User: Which surface of the Bartonella antitoxin HicB does this nanobody cover?

Target: MKYALKFIRDDNDTLLVICKDFQEFITYGNDEKEALENAKNALLTVIMGRFQDREVVSFGVRDTAYPFVEVSSLVTLKIAIHNAMVEKDLRKADLVRLLKLHPIQIDRLLDLNHATKLDALESTLIALGKEITINVQNAA

Starting nanobody: QLQLVESGGGLVQAGGSLRLSCTASGSVKLMGWFRQGPGKEREFVAVIDLEKGSIYYVDSVKGRFTISRDNAKNTLYLQMNSLKSEDTAVYYCAAGGGVFLPFKYWGKGTRVTVSS

Predicted structure:
């Protein structure tokens, strides 16, 4: 899933980077390479902040024009879990009871840096009343 | 914990001018002005890098708005000229984030109303 970026340049090739999907997404870099690296980290920080504040996270799109930043399918599924919890007004303690998992396992489900197994993500989404549809297509 | 206090908002006729001020309680690397119009999401207006002097404007305000600073007073200014009705918004000052998100702390905002 991809999130479109806008570069705002100054006279020194320094870049301010914004993302229309998140009002708080403002970062910068001294060149395009650094700006993209900082944008990747800024995106994960924005998503984690919205997780902490129990705010909805907009999904990315399949394709958009450069520049963009991308999140993995793993991060996308964790966003789906979080958004389902916000929709149903559920907290981590509710997931502990619902899934009969230890609190550490629930923390890991919502940790964007943890490589959660796919079956755990799927089981969690099913318990939250969500259905996953997967399409695999030829690359361009 | 950074505190930001805005002032200078008010009612002004189209074509008029206002100067907004923002005082920060501590030193910061980037400071910016953001605004939220009626029924709209908050949007970027102007940002200054206080270390490098780089200045960024959203396209809709270029040539009309000027961001500046007074380091002695730890104060950021936004001079708004040739105001239009679409500039009506609550204006927020923001600063004091980490490396990747430099705008963690926000002021309470100052209202600007542009009448025809």
């Amino acid at each position: 899933m991809k999130y479109a970026l806008k570069f705002i340049r100054d006279d020194n090739d320094t870049l301010l980077v914004i993302c229309k999907d998140f009002q708080e997404f403002i970062t910068y870099g001294n060149d395009e390479k650094e700006a993209l690296e900082n944008a990747k980290n800024a995106l994960l920080t924005v998503i984690m902040g919205r997780f902490q504040d129990r705010e909805v996270v907009s999904f990315g799109v399949r394709d958009t024009a450069y520049p963009f930043v991308e999140v993995s399918s793993l991060v996308t599924l964790k966003i789906a879990i979080h958004n389902a919890m916000v929709e149903k007004d559920l907290r981590k303690a509710d997931l502990v009871r619902l899934l009969k998992l230890h609190p550490i396992q629930i923390d890991r489900l919502l940790d964007l840096n943890h490589a959660t197994k796919l079956d755990a993500l799927e089981s969690t989404l099913i318990a939250l009343g969500k259905e996953i549809t997967i399409n695999v297509q030829n690359a361009a | 914990q950074l505190q930001l206090v805005e002032s200078g908002g008010g009612l002004v006729q189209a074509g008029g001018s206002l100067r907004l001020s923002c005082t920060a309680s501590g030193s910061v690397k980037l400071m910016g002005w953001f605004r939220q119009g009626p029924g709209k999401e908050r949007e970027f207006v102007a940002v200054i890098d206080l270390e490098k002097g780089s200045i960024y404007y959203v396209d809709s305000v270029k040539g009309r708005f000027t961001i500046s600073r007074d380091n002695a007073k730890n104060t950021l200014y936004l001079q708004m000229n040739s105001l239009k009705s679409e500039d009506t918004a609550v204006y927020y000052c923001a600063a004091g984030g980490g490396v990747f998100l430099p705008f963690k702390y926000w002021g309470k905002g100052t209202r600007v109303t542009v009448s025809s």

Model: It covers a patch of strands, including target I8, L16, T27 and Y28, the adjoining loops with Q23 and I26, and a helix carrying N38, A42, T45 and V46. Numbering runs sequentially along each chain, with no antibody scheme. The structures and every shift in binding come from computation, not measurement. Each step mutates the incumbent, the best nanobody so far.

User: What does F100H do, in CDR3?

Model: Predicted affinity falls. Binder F100 makes a backbone hydrogen bond to target T27 and rests against N38, N41 and A42 of the helix. With the smaller, more polar histidine, no reliable pose emerges, so this version of the nanobody may depend on that packing.

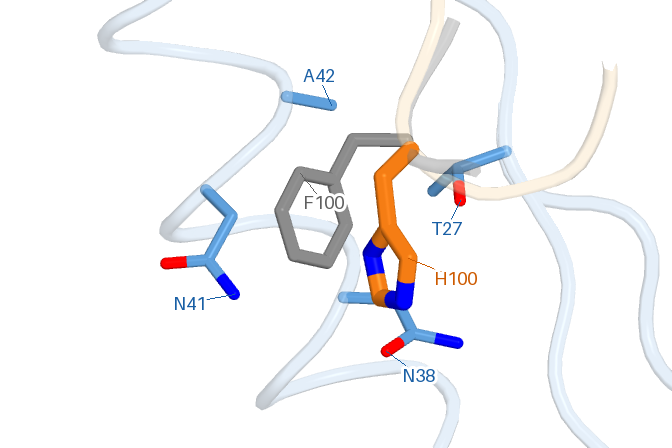
F100H, with the old side chain gray, the new one orange, and target T27, N38, N41 and A42 blue. Each close-up shows one of several predicted models, with close polar atoms joined by dashes; only those that persist from model to model count as bonds in the text.

User: And L30M, in CDR1?

Model: It is a poorer predicted binder. The leucine lies against target Y28, whereas the methionine variant cannot be placed with confidence. Both are hydrophobic, which suggests that shape matters here.

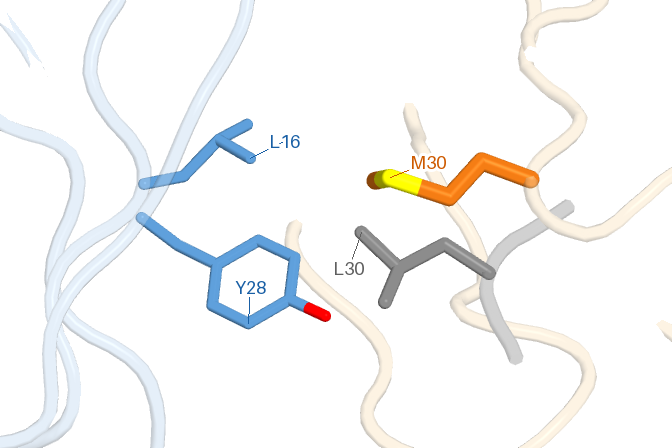
L30M beside target L16 and Y28.

User: What about I55N, in the CDR2 region?

Model: Predicted affinity is about the same. Either side chain only grazes target D10, so there is probably little to gain or lose. The starting design remains the incumbent.

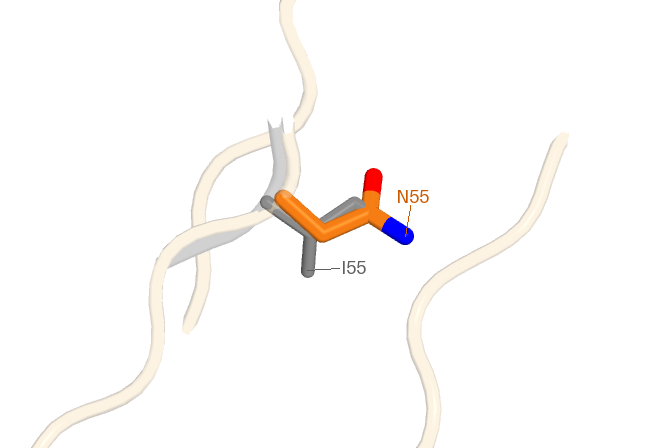
I55N, with no target residue near enough to draw.

User: How does V47F fare, on the strand leading into CDR2?

Model: Predicted affinity falls. The valine sits against target L16, and with phenylalanine the pose becomes uncertain. The ring may be too bulky for the space.

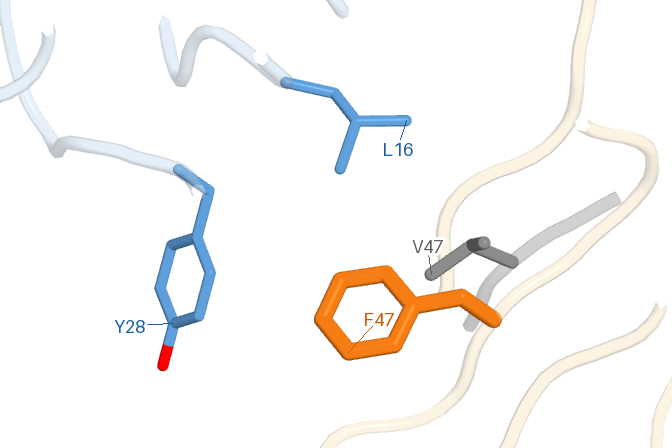
V47F with target L16 and Y28.

User: What happens with F100A?

Model: This makes a poorer predicted binder. Alanine removes the ring that meets the target helix, and no dependable pose results. A methyl group probably offers too little surface in its place.

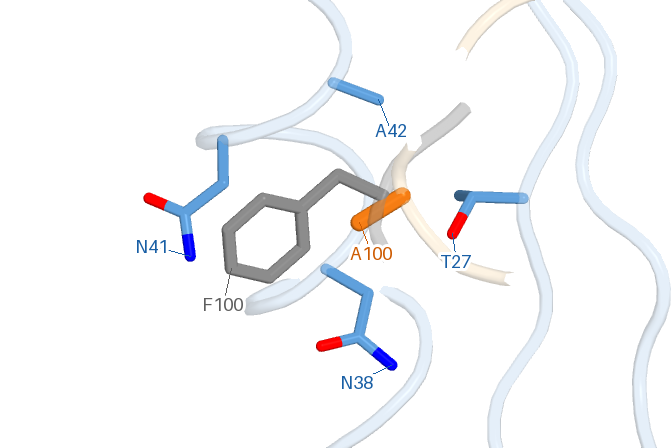
F100A with target T27, N38, N41 and A42.

User: And P102R, further along CDR3?

Model: Predicted affinity falls sharply. The proline only brushes target I26 and T27, yet the arginine variant has no convincing placement. Those light contacts don't explain so large a loss; perhaps proline shapes the loop, or a long charged side chain fits badly.

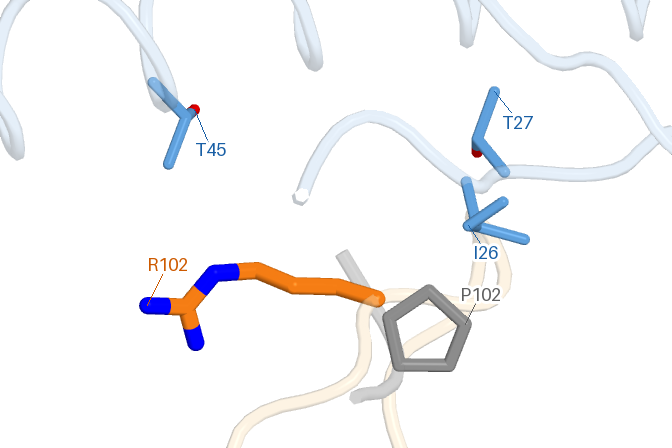
P102R laid onto the earlier design's pose, with target I26, T27 and T45.

User: What does L30I give?

Model: A poorer predicted binder, with an uncertain pose. Isoleucine branches closer to the backbone than leucine does. Together with the methionine result, this suggests that leucine's particular shape suits the spot beside target Y28.

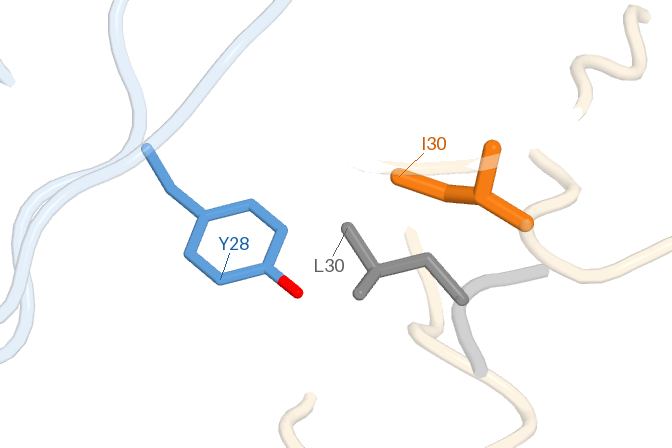
L30I next to target Y28.

User: How about L101G, in CDR3?

Model: Predicted affinity falls. Binder L101 covers A42, T45 and V46 on the target helix, and the glycine variant finds no reliable pose. Glycine both removes hydrophobic surface and loosens the backbone, and either could contribute.

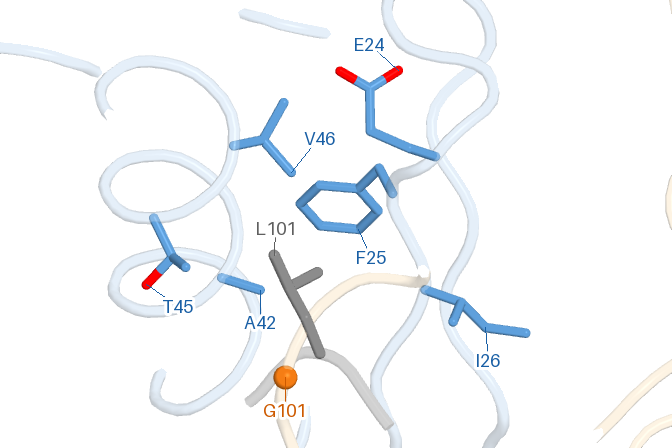
L101G among target E24, F25, I26, A42, T45 and V46.

User: And Y56H, on the strand leaving CDR2?

Model: The variant is a poorer predicted binder. Tyrosine spans target I8, D10 and L16, while histidine leaves the pose in doubt. A smaller, more polar ring probably covers this largely hydrophobic patch less well.

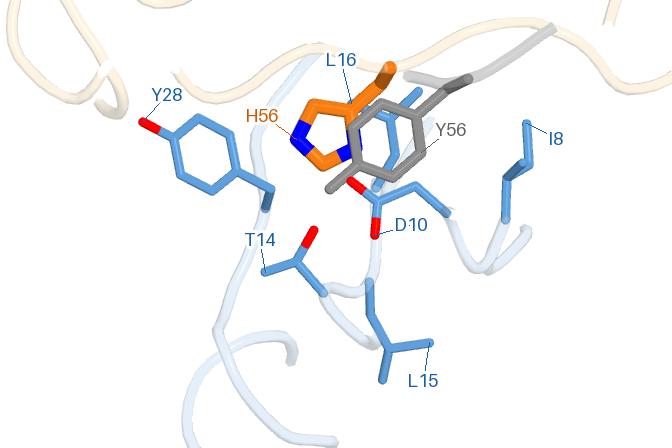
Y56H with target residues including I8, D10, T14 and L16.

User: What does F103L do, in CDR3?

Model: Predicted affinity rises, and this becomes the incumbent. Phenylalanine leans on target I26. Leucine keeps that contact, also lies against target E24, and forms a hydrogen bond with it from backbone to backbone. The smaller side chain may let the main chains approach.

The interface shifts elsewhere too. Binder V47, V99 and P102 gain contacts with target I26, Y28 and E24, respectively. Binder F34 leaves target I26, and the hydrogen bonds from binder K52 and S54 to target N30 and D10 disappear.

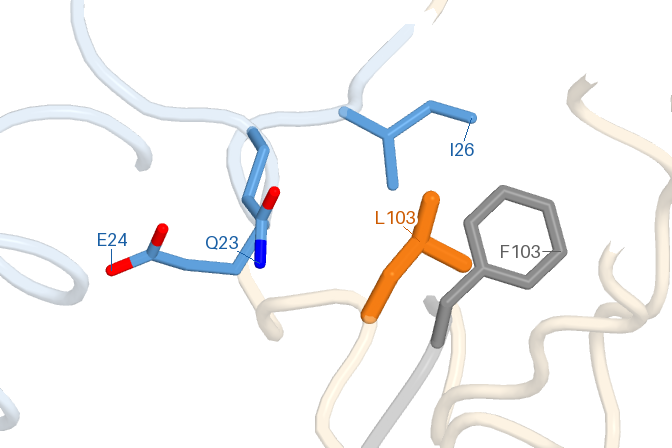
F103L beside target Q23, E24 and I26.

User: With F103L carried forward, what about P102T?

Model: Predicted affinity falls. Proline rests on target E24, whereas threonine only skims E24, I26, T45 and V46. Target Y28 also loses binder V99 and meets binder K52 and L101 instead. As with arginine, losing proline's rigid ring may unsettle the loop.

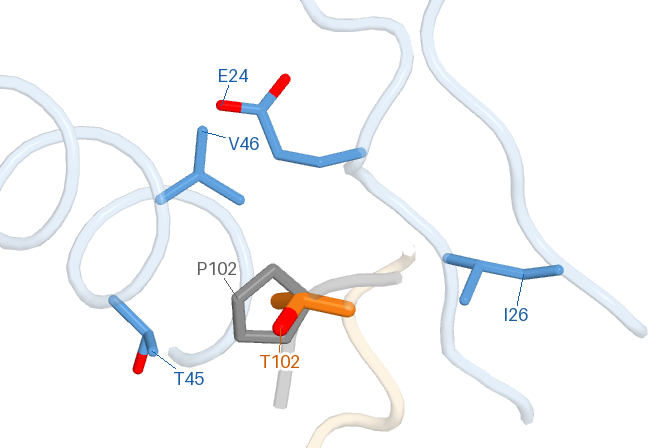
P102T with target E24, I26, T45 and V46.

User: And L103K?

Model: It is a far poorer predicted binder. The nanobody adopts a different pose, in which lysine has a backbone hydrogen bond and packing with target D53, plus a salt bridge to target E55. These apparently cannot replace the arrangement around target E24 and I26, so a new salt bridge need not signal progress.

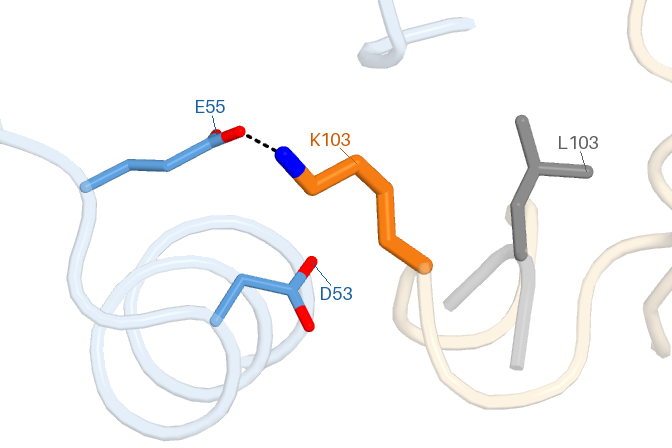
L103K with target D53 and E55, the old binder laid onto the new pose.

User: What happens with L103Y?

Model: Predicted affinity falls steeply. Leucine's fit against target E24 and I26 gives way to an unreliable pose. Since phenylalanine also trails leucine, an aromatic ring may be too large here, with the hydroxyl perhaps adding to the problem.

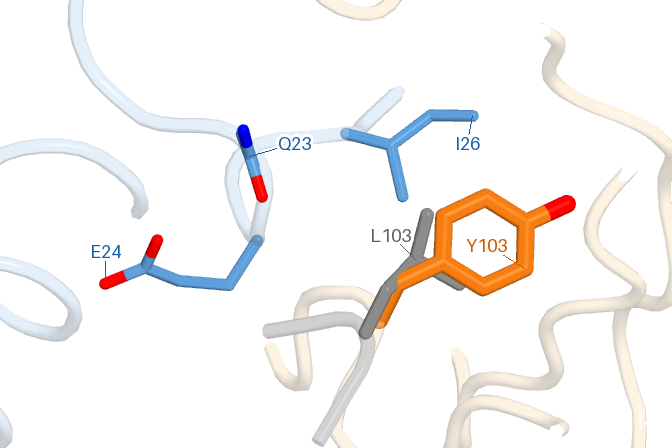
L103Y near target Q23, E24 and I26.

User: How does Y56V fare?

Model: It is a poorer predicted binder. In the incumbent, tyrosine contacts target D10 and L16 and hydrogen bonds to T14. Valine touches target I8, D10 and L16 but lacks that bond. Both this and the histidine result suggest that tyrosine's reach and hydroxyl are useful.

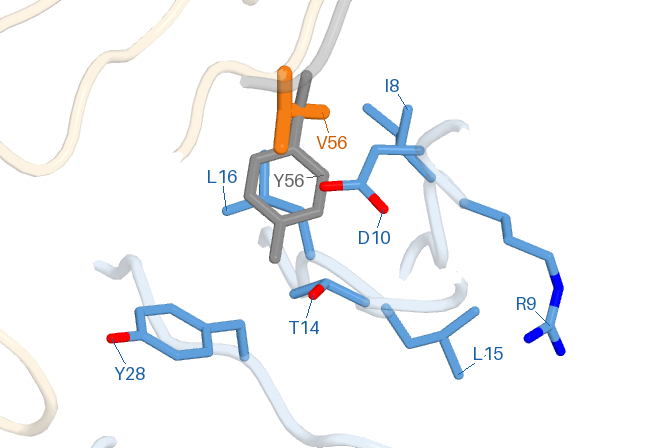
Y56V with target residues including I8, D10, T14 and L16.

User: What does F100H do on the F103L background?

Model: Predicted affinity rises, making F100H+F103L the incumbent. Here phenylalanine lies against target N38 and N41 without its original bond to T27, and histidine supplies a hydrogen bond to that residue. Binder R42 also gains a hydrogen bond to target Q23, and binder P102 settles against target T45 and V46.

The same mutation lowers predicted affinity in the starting design, so its effect depends on F103L, possibly because leucine changes how the loop sits.

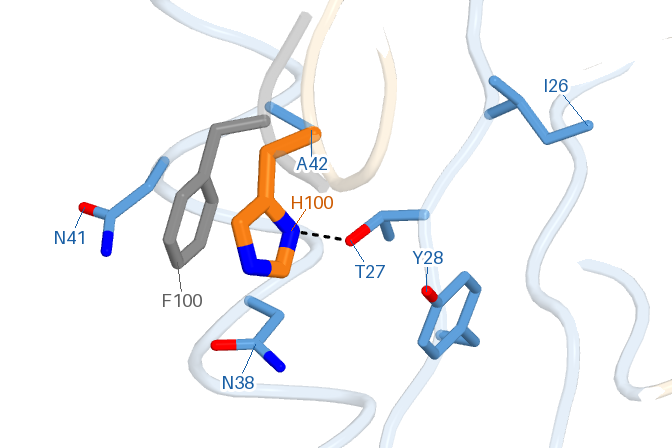
F100H with target I26, T27, Y28, N38, N41 and A42.

User: And L103V?

Model: Predicted affinity falls. Valine preserves the backbone bond and packing with target E24 but loses target I26. It seems too short to reach that hydrophobic partner, and leucine stays.

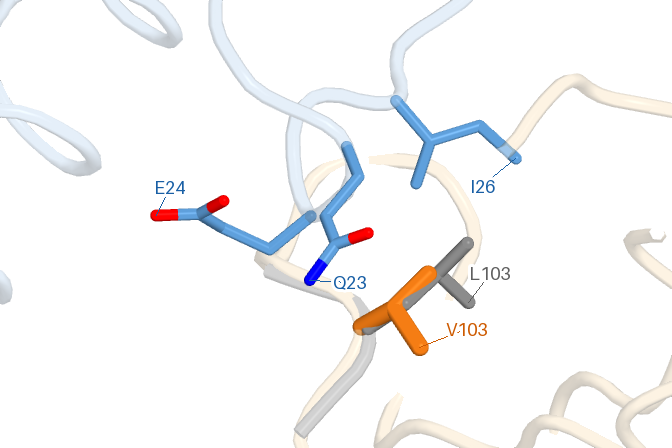
L103V alongside target Q23, E24 and I26.

User: What about D49Y, in CDR2?

Model: This is a better predicted binder, and the mutation is kept. Aspartate hydrogen bonds to target Y28, while tyrosine lies against both L16 and Y28. Covering these nonpolar surfaces with a ring is probably worth more than the lost bond, and may avoid the cost of partly burying a charge.

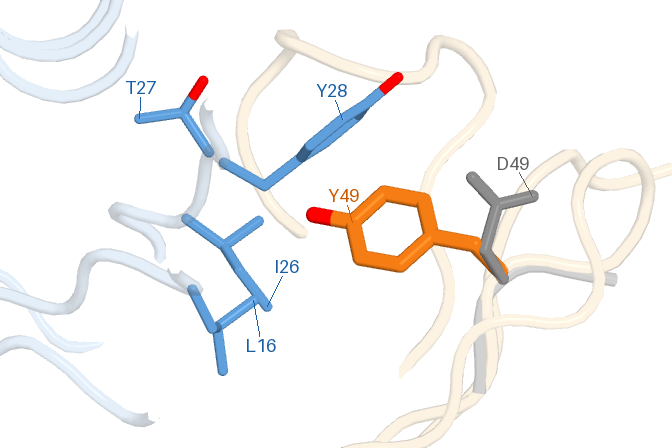
D49Y with target L16, I26, T27 and Y28.

User: What does I55N do in this incumbent?

Model: Predicted affinity is essentially unchanged. Isoleucine and asparagine again make only glancing contact with target D10, as expected of a peripheral position. Isoleucine is retained.

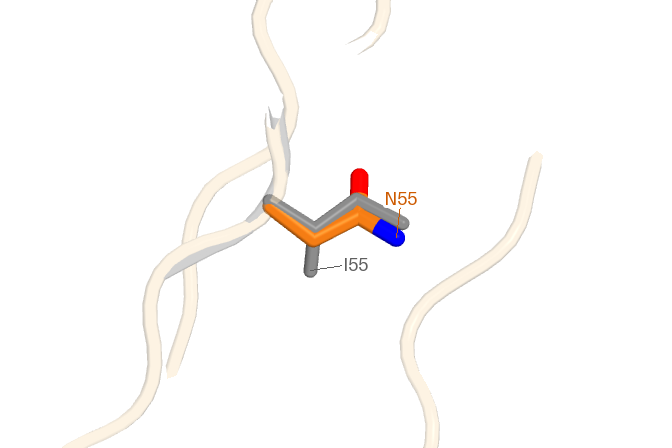
I55N, with no target residue within drawing distance.

User: Which design is best overall, and what does this target want from a binder?

Model: The best is D49Y+F100H+F103L, a far better predicted binder than the start, with a confidently modelled interface.

Final nanobody: QLQLVESGGGLVQAGGSLRLSCTASGSVKLMGWFRQGPGKEREFVAVIYLEKGSIYYVDSVKGRFTISRDNAKNTLYLQMNSLKSEDTAVYYCAAGGGVHLPLKYWGKGTRVTVSS

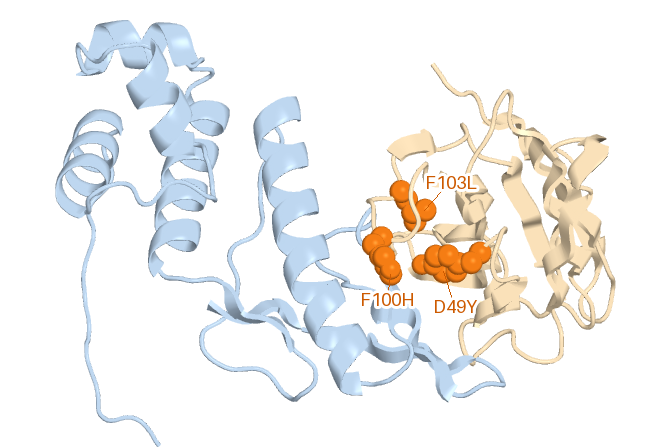
The final complex, with the target pale blue, the binder pale orange, and side chains that differ from the start as orange spheres.

The predictions favor hydrophobic and aromatic cover over the target's strands. Binder Y49 lies on target L16 and Y28, and binder Y56 spans target I8, R9, D10 and L16 while hydrogen bonding to T14. Nearby, the binder does better with a compact valine at 47 and leucine at 30, both of which end up touching target I26. Binder F44 and R42 add packing and a hydrogen bond, respectively, though no step tests them.

In CDR3, the predictions favor leucine at 103, reaching target I26 while its backbone pairs with E24, and proline at 102, against target E24, T45 and V46. Histidine at 100, bonded to target T27, is preferred only once binder L103 is present.

They argue against aromatic, charged or shorter side chains at binder 103, added bulk at 47, replacing L30 or P102, shrinking Y56, and stripping the side chain from 100 or 101. Several of those mutations are seen only in the starting design, and as F100H shows, a preference can reverse when a neighbor changes.